User: The target is deoxyuridine 5'-triphosphate nucleotidohydrolase from Oscillospiraceae: MNLKIKRLREEAVMPFYATPGAAAMDLSAVCPGGSITLAPMERALIPTGIAIELPDADHVALLFARSSLGMKRGLSLPNGVGVIDSDYRGEIYVALVNLSGEAVEICTGERIAQLAVMPIARVTPVEVETLGETARGEGGFGSTGGIANAPDGEKA

The starting minibinder is: SEEEEELIQLLAEAFYDINAPGEFFERYQAMSKEEKKRFRKRLEKLAEEYKKQGLPAGDFAVAAQQLEKQ

This is the structural model for those sequences.
Amino acid sequence: MNLKIKRLREEAVMPFYATPGAAAMDLSAVCPGGSITLAPMERALIPTGIAIELPDADHVALLFARSSLGMKRGLSLPNGVGVIDSDYRGEIYVALVNLSGEAVEICTGERIAQLAVMPIARVTPVEVETLGETARGEGGFGSTGGIANAPDGEKA
Amino acid sequence: SEEEEELIQLLAEAFYDINAPGEFFERYQAMSKEEKKRFRKRLEKLAEEYKKQGLPAGDFAVAAQQLEKQ
Repeated sequence: MNLKIKRLREEAVMPFYATPGAAAMDLSAVCPGGSITLAPMERALIPTGIAIELPDADHVALLFARSSLGMKRGLSLPNGVGVIDSDYRGEIYVALVNLSGEAVEICTGERIAQLAVMPIARVTPVEVETLGETARGEGGFGSTGGIANAPDGEKA
Repeated sequence: SEEEEELIQLLAEAFYDINAPGEFFERYQAMSKEEKKRFRKRLEKLAEEYKKQGLPAGDFAVAAQQLEKQ
């Protein structure tokens, strides 16, 4: 499967898988002026210089934080996960918030997020009065052991 | 103006809806140099108002700085 990507800025870095087993592609910042500094609790929209075209409405692009940004720099996504609709053709911006107590600088070329393309099931919601039974049922914890495994099971 | 109020709303939404920035920046870039300058000053004023109320001001201040560099 191919993902169509348009570079909108000369400084844009094409997304890439950092390792053979990477589940998502790294996205790199393009900061006008070279960098942006976020004081504690500040948020910014960081350009990536790219736009994408998903192949159809049965796919989604999901934008995730990179673990190194959270652990080392205190940066996070304000909404947790970016859900890119299949009809969005605008530039991808990474929203970042600085949750640390120190100023953090983000530079052009820095990898600030990761992008995964996933198939999705588009469904018609149908209201029902009952759901089918399973071994787990409605019980939650401990219900996945089977019901019939101990009739009078405390005799042994 | 009414157009400026809609654009401020789009900016606020863009921090939570990754599909919103495209419309915001398209509309901002269509503004004249004078309109862009006025909008950036409006964002700075909003940031000051939020500081006075003890509300987070950074979104609008940072946005004004980023827009000035473009």

Expert: All structures and binding effects discussed here are computed, not measured.

User: Would F15K+F25K+G58P hurt the binder's grip on the target?

Expert: Yes, predicted binding is far weaker, with no reliable placement on the target. In the starting design, F15 lies against target R43, A44 and L45, F25 meets target Y93, and G58 grazes target E42 and R43. Charged lysines may be poor substitutes for those rings, and proline may distort the fourth helix, but the effects cannot be separated. The starting design remains the current lead.

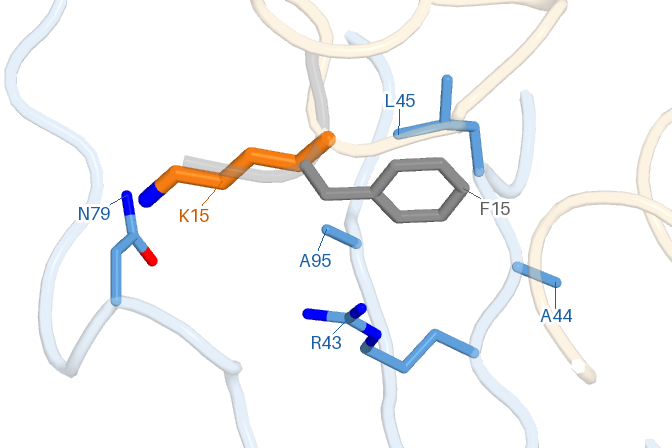
F15K, with the variant overlaid on the earlier pose, near target R43, A44 and L45 (old side chain gray, new one orange, target residues blue). In every panel, a dashed line is a polar contact in that particular model; the text goes by what most predictions agree on, which may be fewer bonds.

User: How does I8V+N19R+E44K compare with the current lead in affinity?

Expert: It is predicted to fall short. Binder positions 8 and 44 have no stable target contact either way. N19 hydrogen-bonds to target D85 and the backbone of V83 and D85; R19 trades this for a salt bridge to D85, while still touching target Y88. Binder Y16 and G22 also lose backbone hydrogen bonds, so the long arginine may unsettle the local fit.

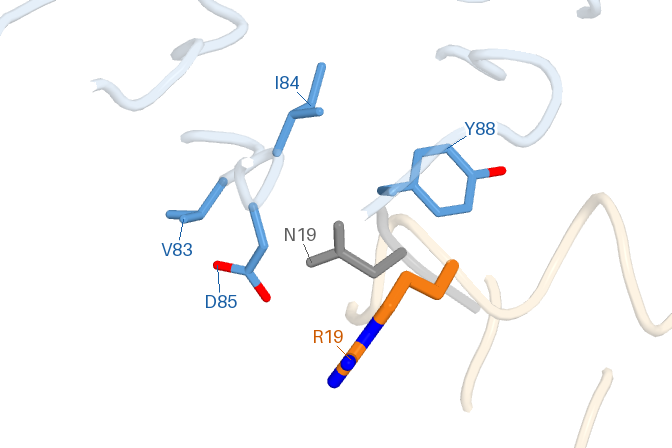
N19R beside target V83, I84, D85 and Y88.

User: Should P21A bind worse than the current lead?

Expert: No, it should bind better, and it becomes the current lead. Proline in the second helix touches only target Y93, whereas alanine reaches both Y93 and L45. Binder F25 also gains target L45, and I18 exchanges target V83 for Y88. Although hydrogen bonds from binder Y16 and N19 to the target backbone disappear, the small methyl group seems to let the helix settle more snugly.

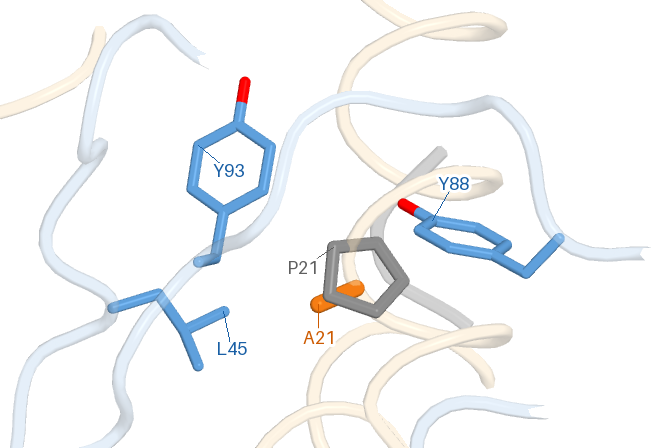
P21A with target L45, Y88 and Y93.

User: What is the net effect of L11M on binding?

Expert: Essentially none is predicted, so the current lead stays. L11, in the first helix, only brushes target L45, and methionine makes no lasting contact. Binder V62 loses target A44 at little apparent cost.

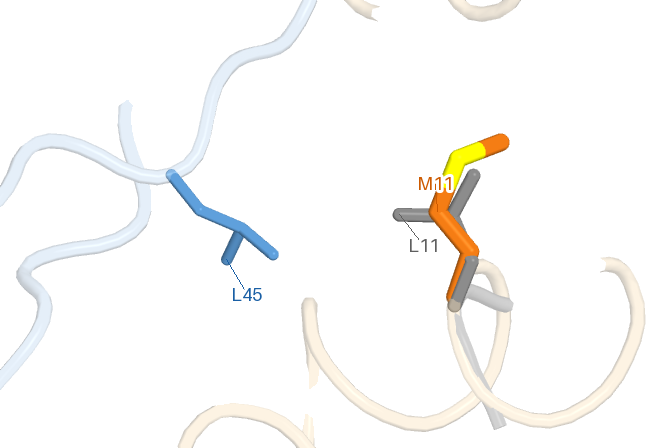
L11M near target L45.

User: Would K69W+Q70V loosen the grip?

Expert: Yes, it is expected to weaken binding. At the binder's C-terminal end, K69 and Q70 both touch target P32, and K69 hydrogen-bonds to the backbone of target S35. W69 rests against P32 and G33 without that bond, V70 loses contact, and binder A21 leaves target L45. The large ring apparently does not make up for these losses.

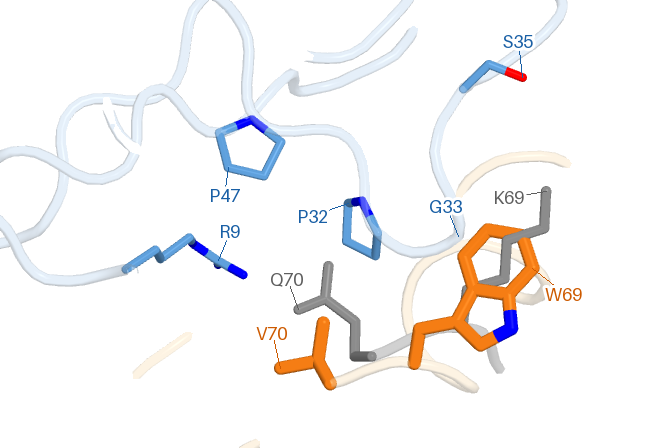
K69W+Q70V near target P32, G33 and S35.

User: How does A14Y+K69R measure up against the current lead?

Expert: It falls far short in the predictions, which cannot place it with confidence. Binder A14 sits against target L45, where a tyrosine may not fit. Arginine keeps the charge of K69, beside target P32 and S35, so crowding at 14 is the likelier cause, though neither edit is tested alone.

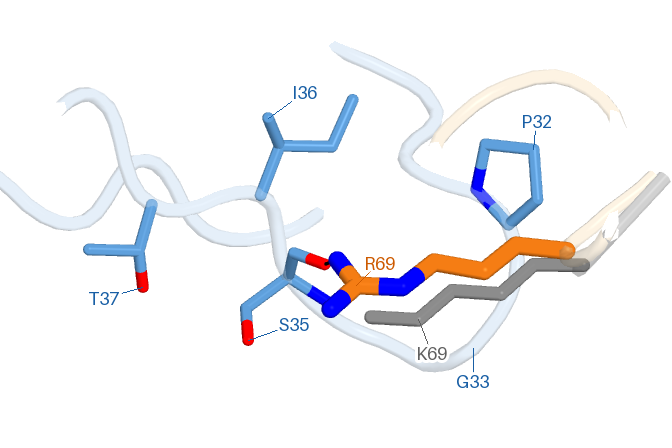
K69R near target P32, G33 and S35.

User: Should F15M+F25K+V62F bind worse?

Expert: Yes, far worse by prediction, again with no dependable binding mode. The binder gives up the F15 ring on target R43, A44 and L45, and the F25 ring on target L45 and Y93. It also adds bulk where V62 meets target L38, E42 and A44. Lost nonpolar contact, crowding or both could be responsible.

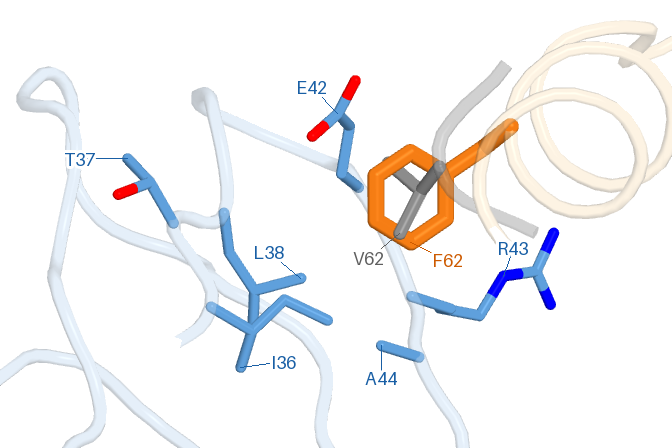
V62F with target I36, L38, E42 and A44.

User: What does F25D+D59W do to binding overall?

Expert: The prediction is a net loss. D25 gives up the ring's contacts with target L45 and Y93 and puts a negative charge near target E91, which probably repels it. W59 still touches target R43 but cannot form the salt bridge that D59 makes. Binder A21 also loses target L45, and either edit could contribute.

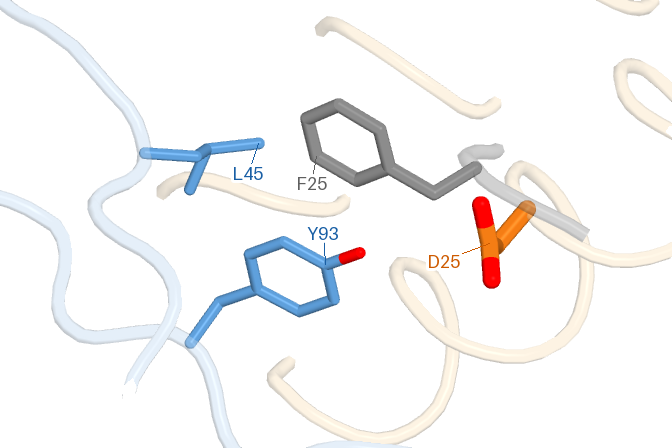
F25D with target L45 and Y93.

User: Would A21H hurt binding?

Expert: Yes, the modelled loss is large. Histidine touches target L45 and Y93 just as alanine does, but binder F25 loses both and A14 loses L45. The bigger side chain seems to prop its neighbors off the surface, even though binder N19 gains hydrogen bonds to the target backbone.

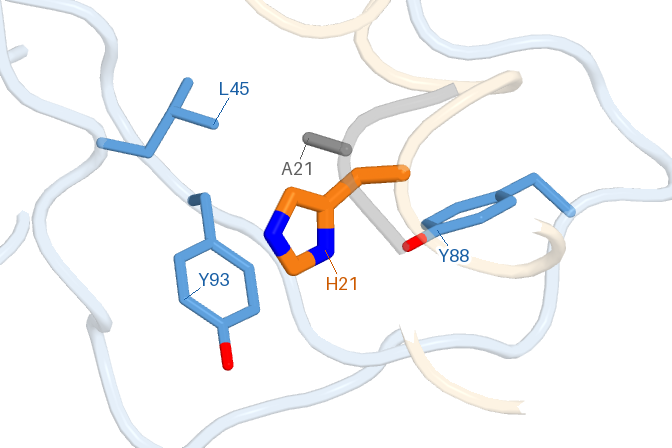
A21H with target L45, Y88 and Y93.

User: How does A21W compare with the current lead?

Expert: Its predicted affinity is far lower, and no trustworthy pose emerges. Tryptophan offers much more nonpolar surface than alanine, but the space against target L45 and Y93 is probably too tight for it.

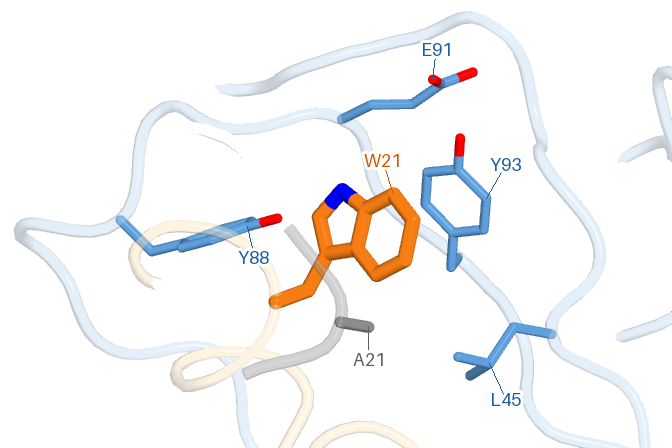
A21W with target L45, Y88, E91 and Y93.

User: Should N19Q+F60Y bind less well?

Expert: No, it should bind better, and both edits carry into the current lead. Like asparagine, Q19 hydrogen-bonds to target D85 and touches Y88. Binder position 60 stays off the target, and I18 loses target Y88. The longer amide might reach D85 more comfortably, but the contacts do not explain the gain.

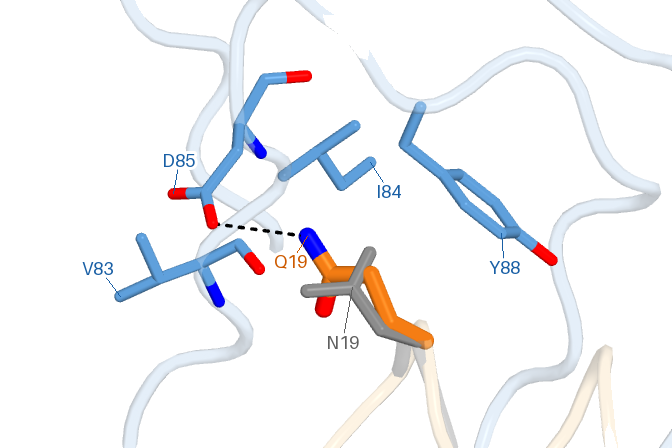
N19Q beside target V83, I84, D85 and Y88.

User: What is the net effect of F15Y+D59S+Q70M?

Expert: A predicted gain, making this variant the current lead. Y15 keeps an aromatic ring against target R43, A44 and L45, and M70 keeps the contact with target P32. S59 replaces the salt bridge to target R43 with hydrogen bonds to both its side chain and backbone, while binder V62 loses target A44. A negative charge at 59 thus seems dispensable, though no single edit can be credited.

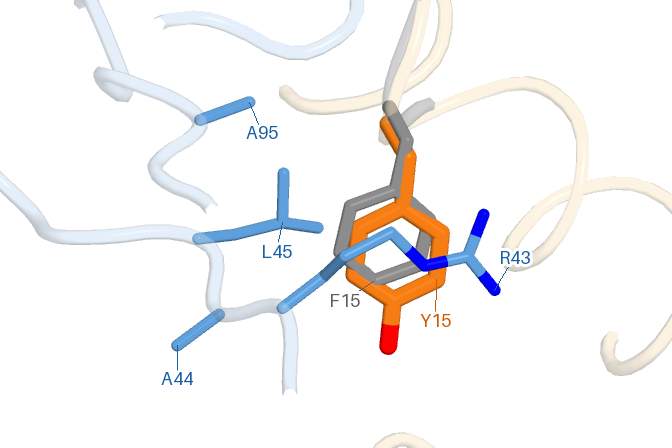
F15Y with target R43, A44, L45 and A95.

User: Would Q19S+A21L weaken the binder's hold?

Expert: Yes, the computed drop is large. The short S19 loses the hydrogen bond to target D85 and only skims Y88. L21 keeps target Y93 but loses L45, as does binder A14, and I18 leaves target L63 and G82. This fits the crowding inferred for other large residues at 21, although serine may share the blame.

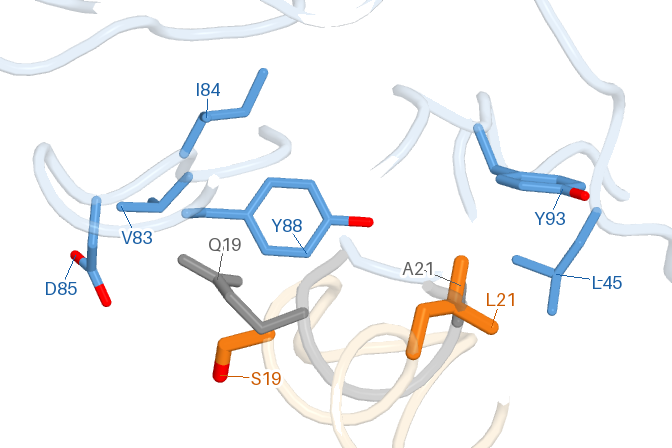
Q19S+A21L with target L45, D85, Y88 and Y93.

User: How does K45R compare in affinity?

Expert: It is predicted to match the current lead closely and is not kept. Binder position 45 is in the third helix, where neither positively charged residue makes a stable target contact.

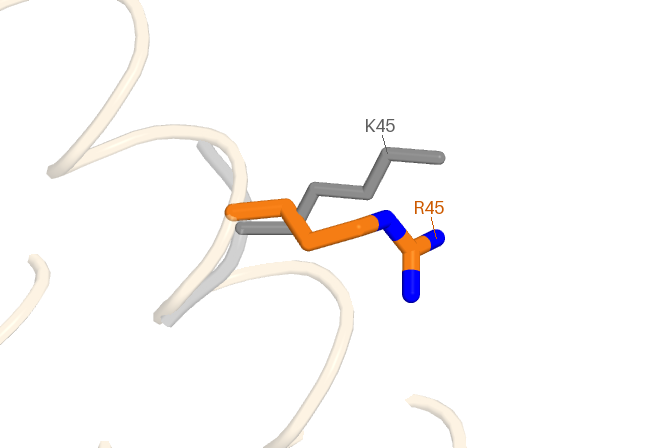
K45R, with no target residue close enough to draw.

User: Should D17S+E34K bind worse?

Expert: No, it should bind about the same, so the current lead stands. Binder loop position 17 only grazes target N79 with either residue, and position 34 stays off the target, so these charges seem to matter little. Binder I18 regains target Y88 without a clear benefit.

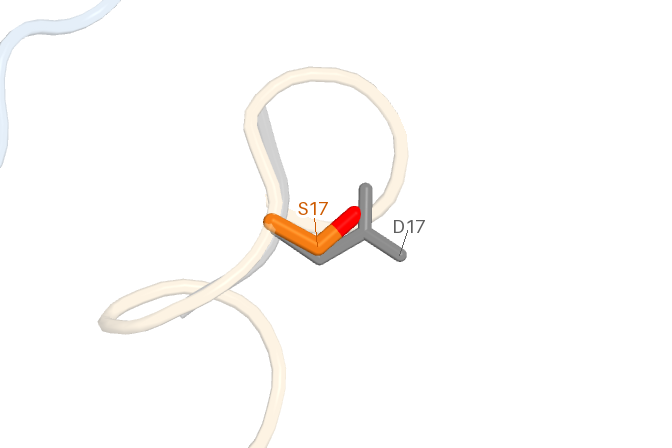
D17S, with no target residue close enough to draw.

User: What is the net effect of S1G+I18V+K41E?

Expert: No real change is predicted, and the edits are not kept. Binder positions 1 and 41 make no lasting target contact. V18, a carbon shorter than isoleucine, loses target L63 but keeps G82 and I84, which appears sufficient.

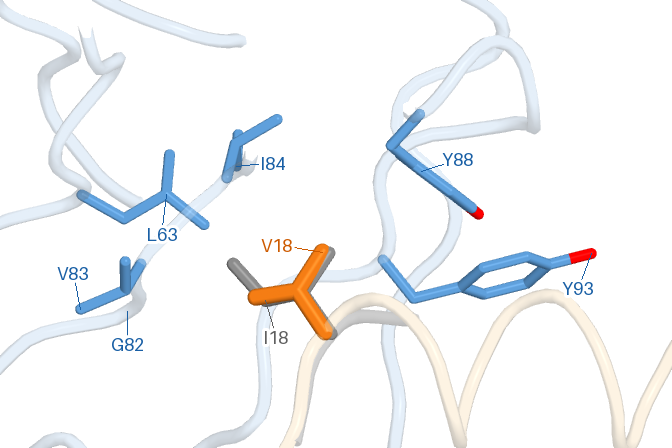
I18V with target L63, G82, V83 and I84.

User: Would Q9E+I18V+R38E hurt the grip?

Expert: No, predicted binding holds steady and the current lead is unchanged. V18 again keeps target G82 and I84 while losing L63, and the new glutamates at binder positions 9 and 38 do not engage the target. The repeat suggests that valine is tolerated at 18.

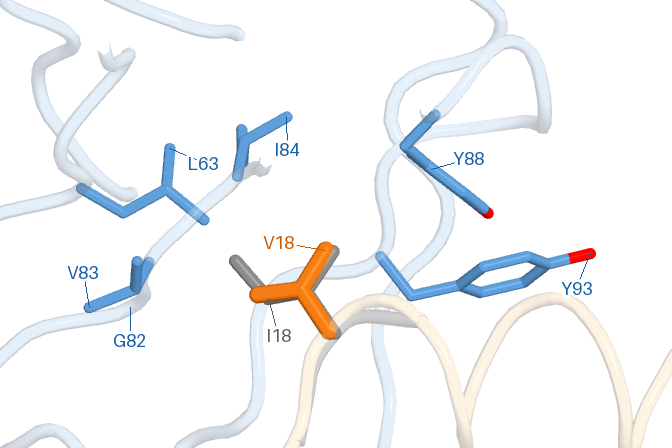
I18V beside target L63, G82, I84 and Y88.

User: Which design comes out best?

Expert: The one carrying F15Y+N19Q+P21A+D59S+F60Y+Q70M, which has a confidently modelled interface and is predicted to bind far better than the start: SEEEEELIQLLAEAYYDIQAAGEFFERYQAMSKEEKKRFRKRLEKLAEEYKKQGLPAGSYAVAAQQLEKM

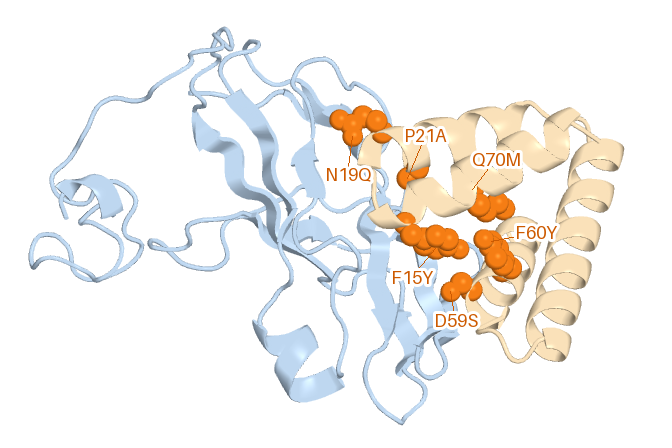
The whole final complex, with the target pale blue, the binder pale orange and side chains that differ from the start as orange spheres.

User: What does this target want from a binder?

Expert: The predictions favor close nonpolar packing around target L45 and Y93, with small side chains at binder positions 14 and 21 and aromatic rings at 15 and 25. The clearest evidence is for alanine at 21, the only one of these positions edited alone. Isoleucine or valine suits position 18, against target G82 and I84.

Around that core, they favor an amide at binder position 19 for target D85, and hydrogen bonds from binder Y16 and S59 to target R43. Along the fourth helix and tail, binder V62 meets target I36, L38 and E42, Q66 hydrogen-bonds to the backbone of target L45, and K69 and M70 cover target P32.

The predictions argue most firmly against bulk at binder position 21. Variants with several edits also caution against large rings at 14, 59, 62 or 69, arginine or serine at 19, and charged replacements for the rings at 15 and 25, including an acid near target E91.